Scientist: How can a nanobody cover exposed aromatic rings while satisfying the charges around them? That is the problem at this site on the C-type mannose receptor 2-like protein of Plakobranchus ocellatus.

The target: METCVRAFSEMRLTKSWHKARDYCQRKKGDLVVIRDSNMTNFTTRLLGNLFNSSFWIGLHNTGILTEDDNRWRWLDENEKALYTHWAEGYPKNVTDYGSEPEQCAWVWNENVSDAYWLSSDCNVKLMYICEKSICKH

The starting nanobody, numbered sequentially like the target: QVQLVESGGGLVQAGGSLRLSCVVSGSTSSFNTNGWYRQAPGKQRELVAAIIPSIITEYVDSVKGRFTISKDNAKKTVYLQMNSLKPEDTADYFCNLRSLRKSRADVWGQGTQVTVSS

A model of the two together, with the target as the first chain:
């Protein structure tokens, strides 16, 4: 019988979103995906000793509008972000900043209780969280 | 009780510079974002610049490369350095404190007028 678990690593050297994703992929994973409140709680506990710190997650928006205004997608643009945990005033509206380049999401761990998501230009250098599936027999 | 007092506004010719200051008094422990907003007559208030957690700065496109937001924690003062001013920068400028946790109302200053003549 095969069992698989999700393994998570906080990476403290800062990278732009795309370079952070490339690094996680070279390690046979990707940037973290947060699909529900249980994962928000887990991420908060994972980062518990790194208060007031900021980490890229696997959510981004290319700025291409469709009939559906929500263009935030996890990783390969195949998974729409149904669950979200945005800080107040986020994600920033593309029209607030004119012809915006791609936007990427990051989590901010202020203190002990909750980690909210913010959006920024994908070229900002931040720490990041990688995840990968580890399977054992 | 938190109070914000802006200063540094005034009349300046196009191409000139001004530095706005926002002195913060009282406890700020429940706030994590500093901002400058502006409002021209007949228009809605708009974000100009913000400092959000991790010292990330954000600017509206129309001021990028011309304006710089900064803060001095020792003096409890937030600054907006405005260079290469244009007549369209004419507005009331307000500093602001906010919490990204949606648990507190924003705190606003009274504003300082900036007028840029051509």

Colleague: The structures and binding effects here are presumably reasonable guesses by a prediction model, not measurements.

Scientist: Take nanobody edits E58→A and Y59→R. E58 bonds to target Y90 and K92, while Y59 has no steady partner.

Colleague: Predicted affinity falls, and the mutant has no reliable pose. Alanine cannot make either bond, which may contribute.

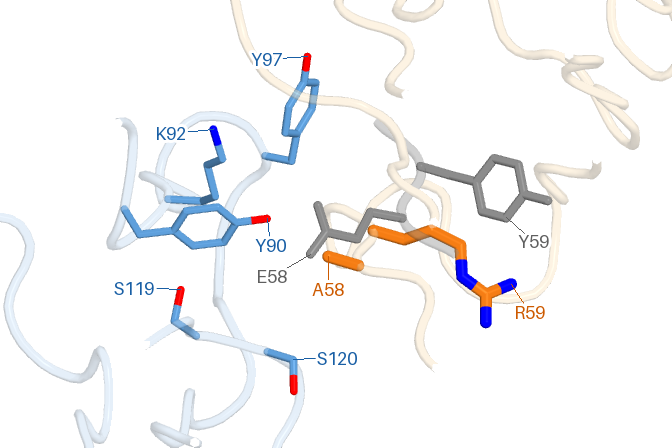
E58→A and Y59→R near target Y90 and K92, with old side chains gray, new ones orange and target residues blue. Only one of the repeated predictions is pictured each time, with dashes for its possible hydrogen bonds; the discussion ignores those that don't recur across predictions.

Scientist: What about Y59→F with L100→R? L100 rests against target A87, W108 and L118.

Colleague: A predicted loss, with placement uncertain. That greasy patch probably accommodates a charge poorly.

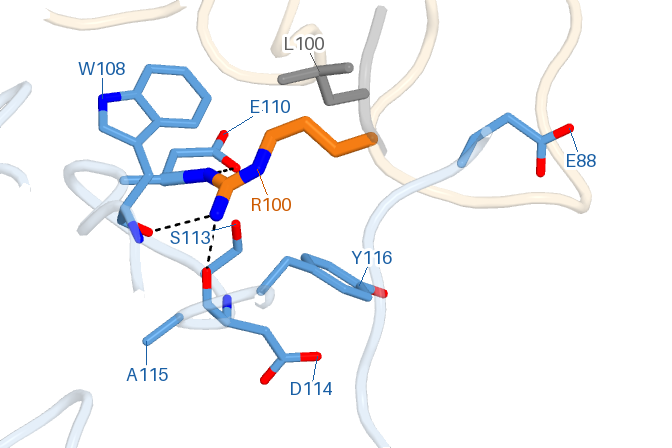
L100→R near target E88 and W108.

Scientist: S54→V, R101→L and K102→R? Nanobody S54 hydrogen-bonds to target S54, R101 pairs with target E110, and K102 touches target E88.

Colleague: Predicted affinity drops. No dependable pose emerges, but valine and leucine cannot supply the old polar bonds.

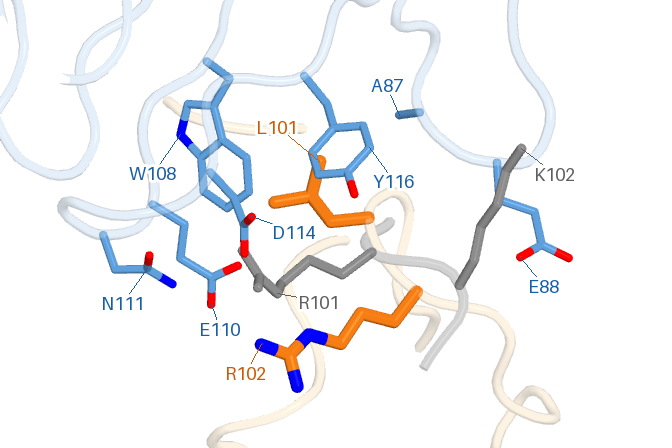
R101→L and K102→R near target E88 and E110.

Scientist: Suppose R101→L comes with R98→S and S99→E. R98 bonds to target E88's backbone, and nanobody S99 grazes that residue.

Colleague: The prediction is a loss, without a clear pose. Removing two positive charges and adding a negative one may suit this acidic edge badly.

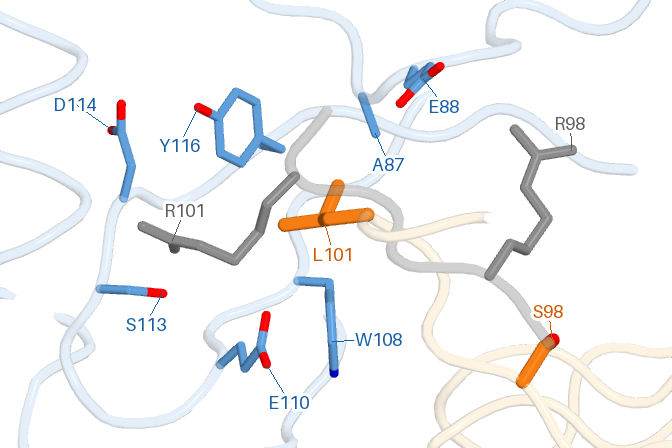
R101→L and R98→S near target E88 and E110.

Scientist: And S54→L with R101→K, at the contacts to target S54 and E110?

Colleague: Predicted affinity falls, and the geometry is unresolved. Lysine keeps the charge, so arginine's shape or the serine's hydrogen bond may matter.

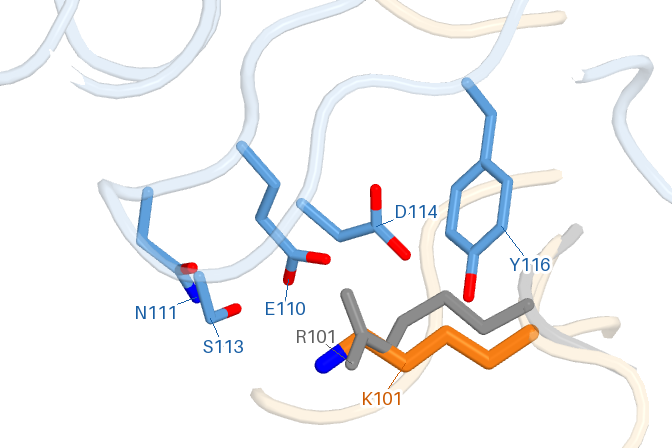
R101→K near target E110 and Y116.

Scientist: P53→N, I55→V and A105→E? Only P53 has a steady contact, with target W108.

Colleague: This mutant shows a predicted loss and no settled pose. Asparagine may be too polar for that ring.

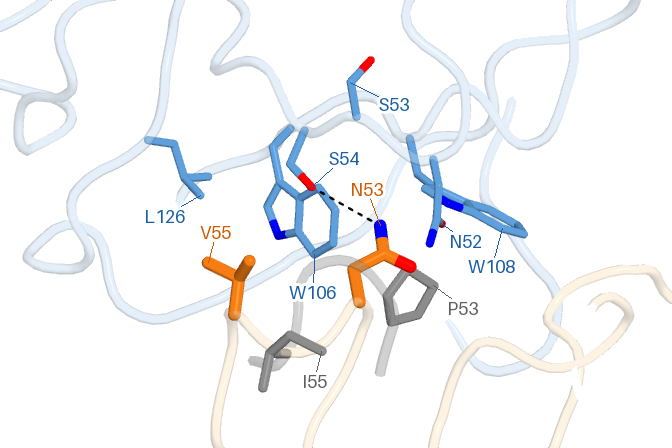
P53→N and I55→V near target W106 and W108.

Scientist: Consider P53→D, I56→Y and S99→G. P53 meets target W108, I56 meets W106, and nanobody S99 skims target E88.

Colleague: Down goes predicted affinity, with no trustworthy placement. Charge or bulk beside the tryptophans could be responsible. The start remains the running best.

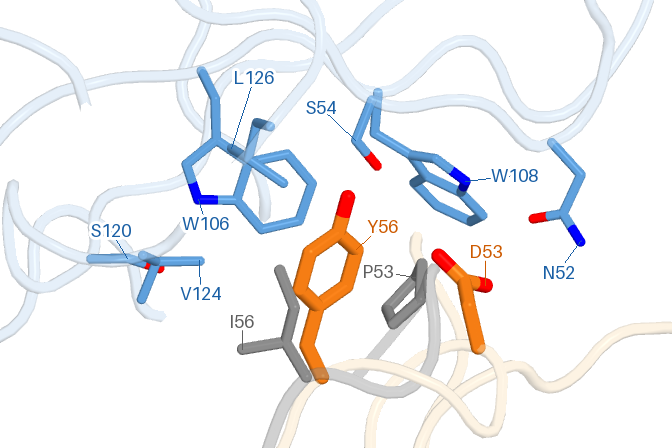
I56→Y and P53→D, laid onto the earlier design's pose, near target W106 and W108.

Scientist: S30→K, F31→L and P53→V? Of these, only P53 holds a partner, target W108.

Colleague: Predicted affinity rises, making this the running best. V53 touches both target W106 and W108, and its backbone bonds to target N52. Nanobody K30 brushes target E110, while L31 stays free. Better tryptophan coverage plausibly outweighs the lost hydrogen bonds to target S54 and Y90, though no edit is isolated.

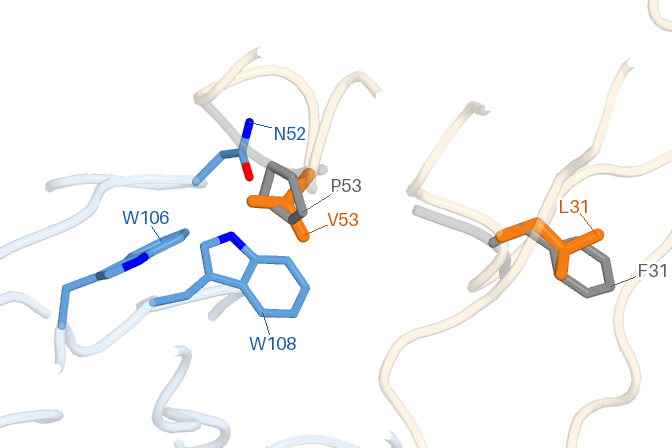
P53→V and F31→L near target N52, W106 and W108.

Scientist: From there, V53→F, R98→M and R101→K? V53 covers the target's tryptophans, R98 bonds to its E88, and R101 now bonds to its Y116.

Colleague: A large predicted loss, with no credible pose. Phenylalanine might crowd the rings, but both arginines change too.

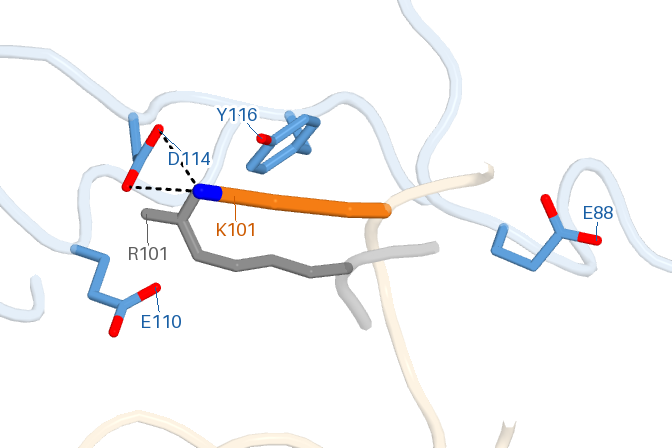
R101→K near target E110, D114 and Y116.

Scientist: S99→R and K102→R? Nanobody S99 is free, and K102 touches and bonds to target E88.

Colleague: Predicted affinity declines. The pose is uncertain, so contacts offer no explanation.

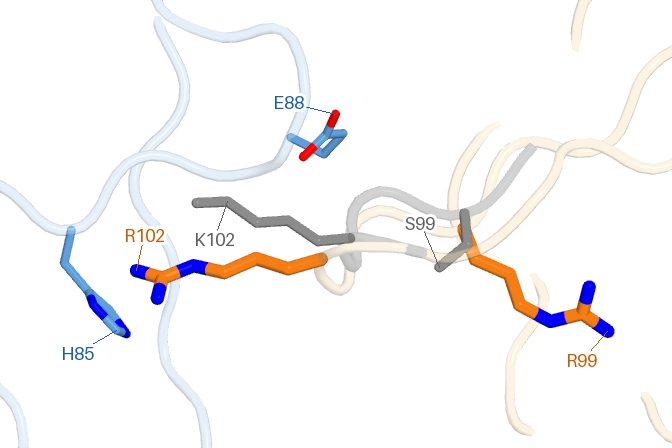
K102→R and S99→R near target H85 and E88.

Scientist: How about T33→E, I52→V and E58→R? T33 has no partner, I52 leans on target W106, and E58 pairs with target K92.

Colleague: A predicted gain, and all three carry forward. In a shifted pose, E33 takes over target K92, while R58 pairs with target E102, bonds to Y90 and lies against Y97. V52 only skims target Y90 and L118, and nanobody L31 reaches target W108 and Y116. Satisfying two opposite target charges probably helps.

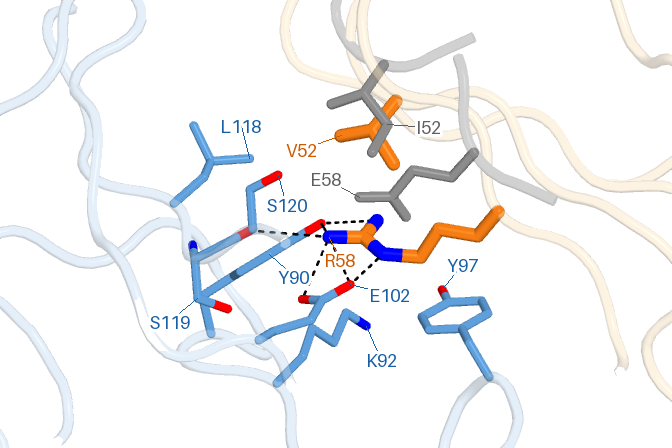
E58→R and I52→V near target Y90, K92, Y97 and E102.

Scientist: Then L31→F and R58→E? L31 touches target W108 and Y116, and R58 holds target Y90, Y97 and E102.

Colleague: Predicted affinity falls. The pose moves, F31 finds no steady partner, and E58 turns to target K92 and S120. Losing either the leucine's fit or the E102 pairing could explain it.

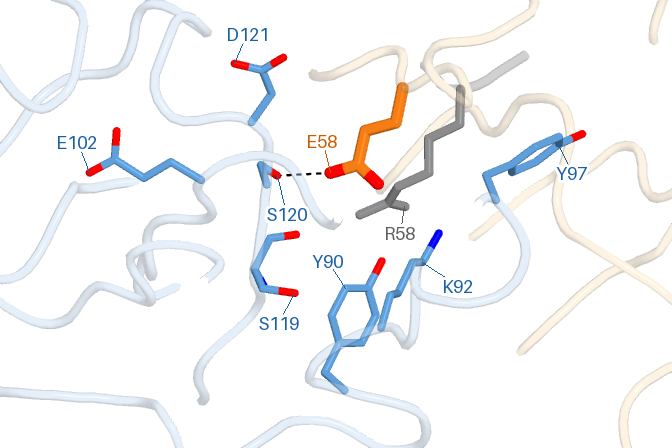
R58→E near target K92, E102 and S120.

Scientist: I55→N, R101→F and S103→P? I55 touches target W108, R101 pairs with target E110 and D114, and S103 grazes target E88.

Colleague: Predicted affinity falls sharply, leaving no reliable pose. Phenylalanine cannot pair with acids, and proline may distort CDR3.

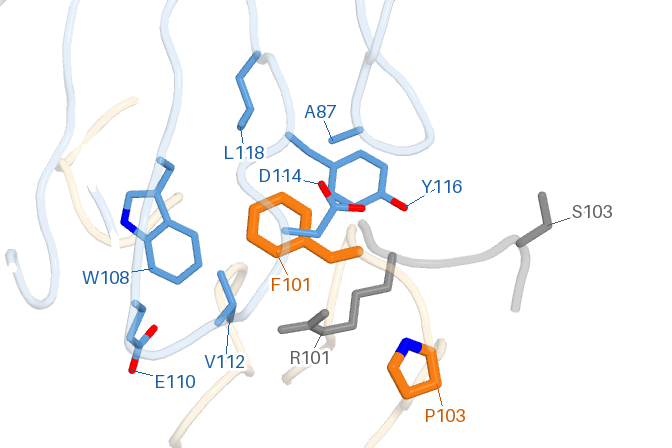
R101→F and S103→P near target E110, D114 and Y116.

Scientist: I55→V and I56→V? I55 sits against target W108, and I56 against W106 and V124.

Colleague: This brings a predicted gain and a new running best. V55 moves to target W106, V56 keeps both partners, and nanobody E33 adds a hydrogen bond to target Y90. Shorter side chains may let CDR2 settle better. I55→V also appeared in an earlier losing mutant, so context seems to matter.

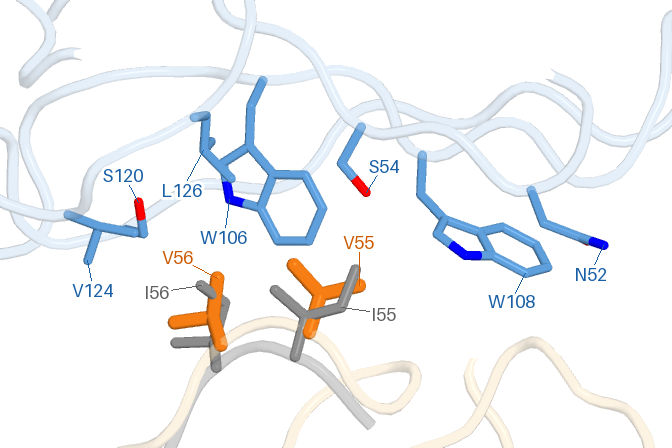
I55→V and I56→V near target W106, W108 and V124.

Scientist: L31→V, V55→G and Y59→F? L31 contacts target W108 and Y116, V55 contacts W106, and Y59 brushes the target's S99.

Colleague: The predicted loss is large. V31 trades target Y116 for E110, G55 and F59 have no steady partners, and V53 loses target W106. Stripping two valine contacts from that ring is a likely cost.

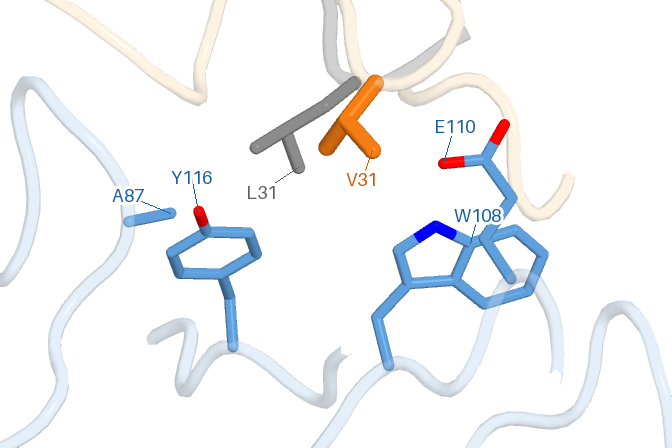
L31→V near target W108, E110 and Y116.

Scientist: V52→I, V53→R and R58→I? V52 touches target L118, V53 the tryptophans, and R58 target Y90, Y97 and E102.

Colleague: Predicted affinity drops steeply. In a shifted pose, I52 reaches both tryptophans, R53 bonds to target N52 and S54, and I58 touches target Y90, K92 and S120. These contacts apparently cannot replace the E102 salt bridge and the valine cover at 53 and 55 on target W106.

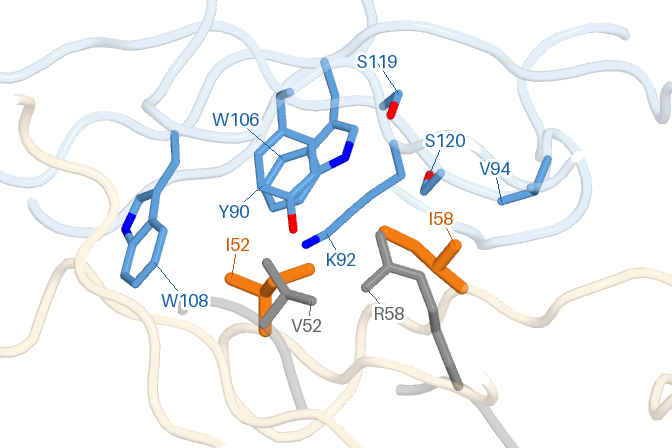
R58→I and V52→I near target Y90, K92, W106 and W108.

Scientist: V52→D and V53→I, where the valines meet target L118, W106 and W108?

Colleague: A heavy predicted loss, with placement unresolved. Burying aspartate beside a leucine is probably costly, though I53 may contribute.

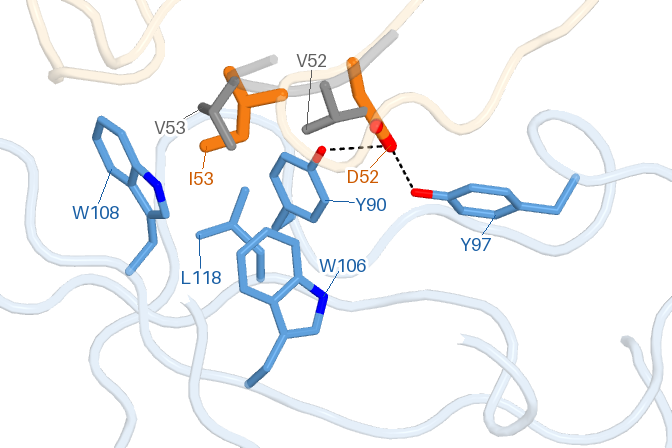
V52→D and V53→I near target W106, W108 and L118.

Scientist: K30→S, V53→G and R58→E? K30 lies against target W108 and E110, V53 covers both tryptophans, and R58 pairs with target E102.

Colleague: Predicted affinity falls a long way. S30 bonds to target N52, G53 scarcely reaches target S54 and W108, and E58 retains only target Y97. Nanobody V52 moves onto the tryptophans, apparently without making up for the missing valine and salt bridge.

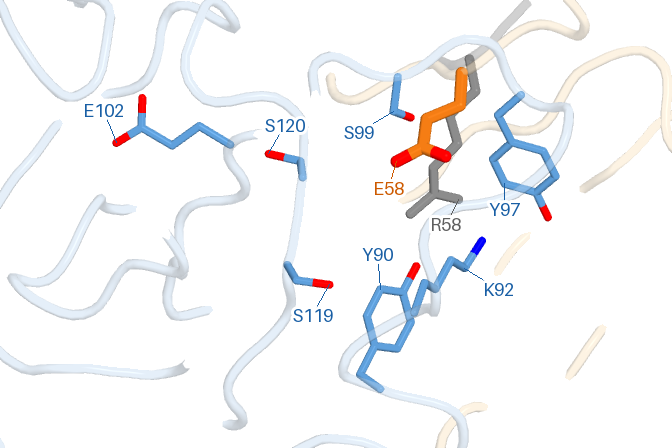
R58→E near target Y90, Y97 and E102.

Scientist: Which design comes out best overall?

Colleague: The mutant that adds I55→V and I56→V, carrying K30, L31, E33, V52, V53 and R58 from before. Its predicted affinity is far above the start's, with moderate confidence in the interface.

Its sequence: QVQLVESGGGLVQAGGSLRLSCVVSGSTSKLNENGWYRQAPGKQRELVAAIVVSVVTRYVDSVKGRFTISKDNAKKTVYLQMNSLKPEDTADYFCNLRSLRKSRADVWGQGTQVTVSS

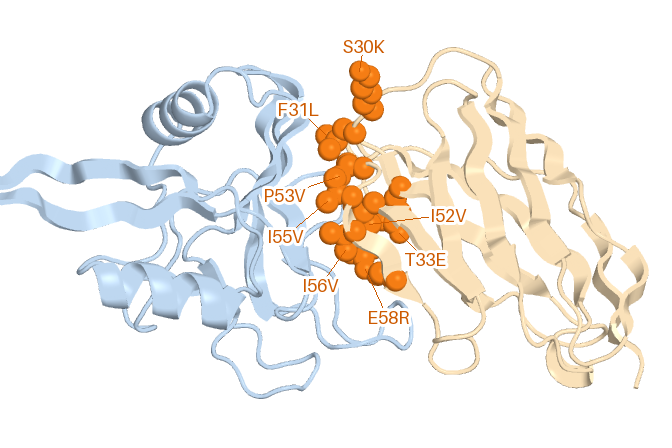
The final complex, with the target pale blue, the nanobody pale orange and side chains that differ from the start as orange spheres.

Scientist: So what does this target want from a binder?

Colleague: The predictions favor compact, nonpolar side chains over the target's W106, W108, L118 and V124: valines at nanobody positions 52, 53, 55 and 56, and leucine at 31, with K30 alongside.

Around that patch they favor matched charges. Nanobody E33 pairs with target K92, R58 with E102, K64 with E100, and R101 with D114. Target Y90 bonds to E33 and R58 and touches nanobody L100, whose backbone bonds to target E88.

They disfavor glycine, charge or bulky rings in place of the valines, and replacing R58 or R101. Every mutant combines edits, so these preferences for single positions remain inferences.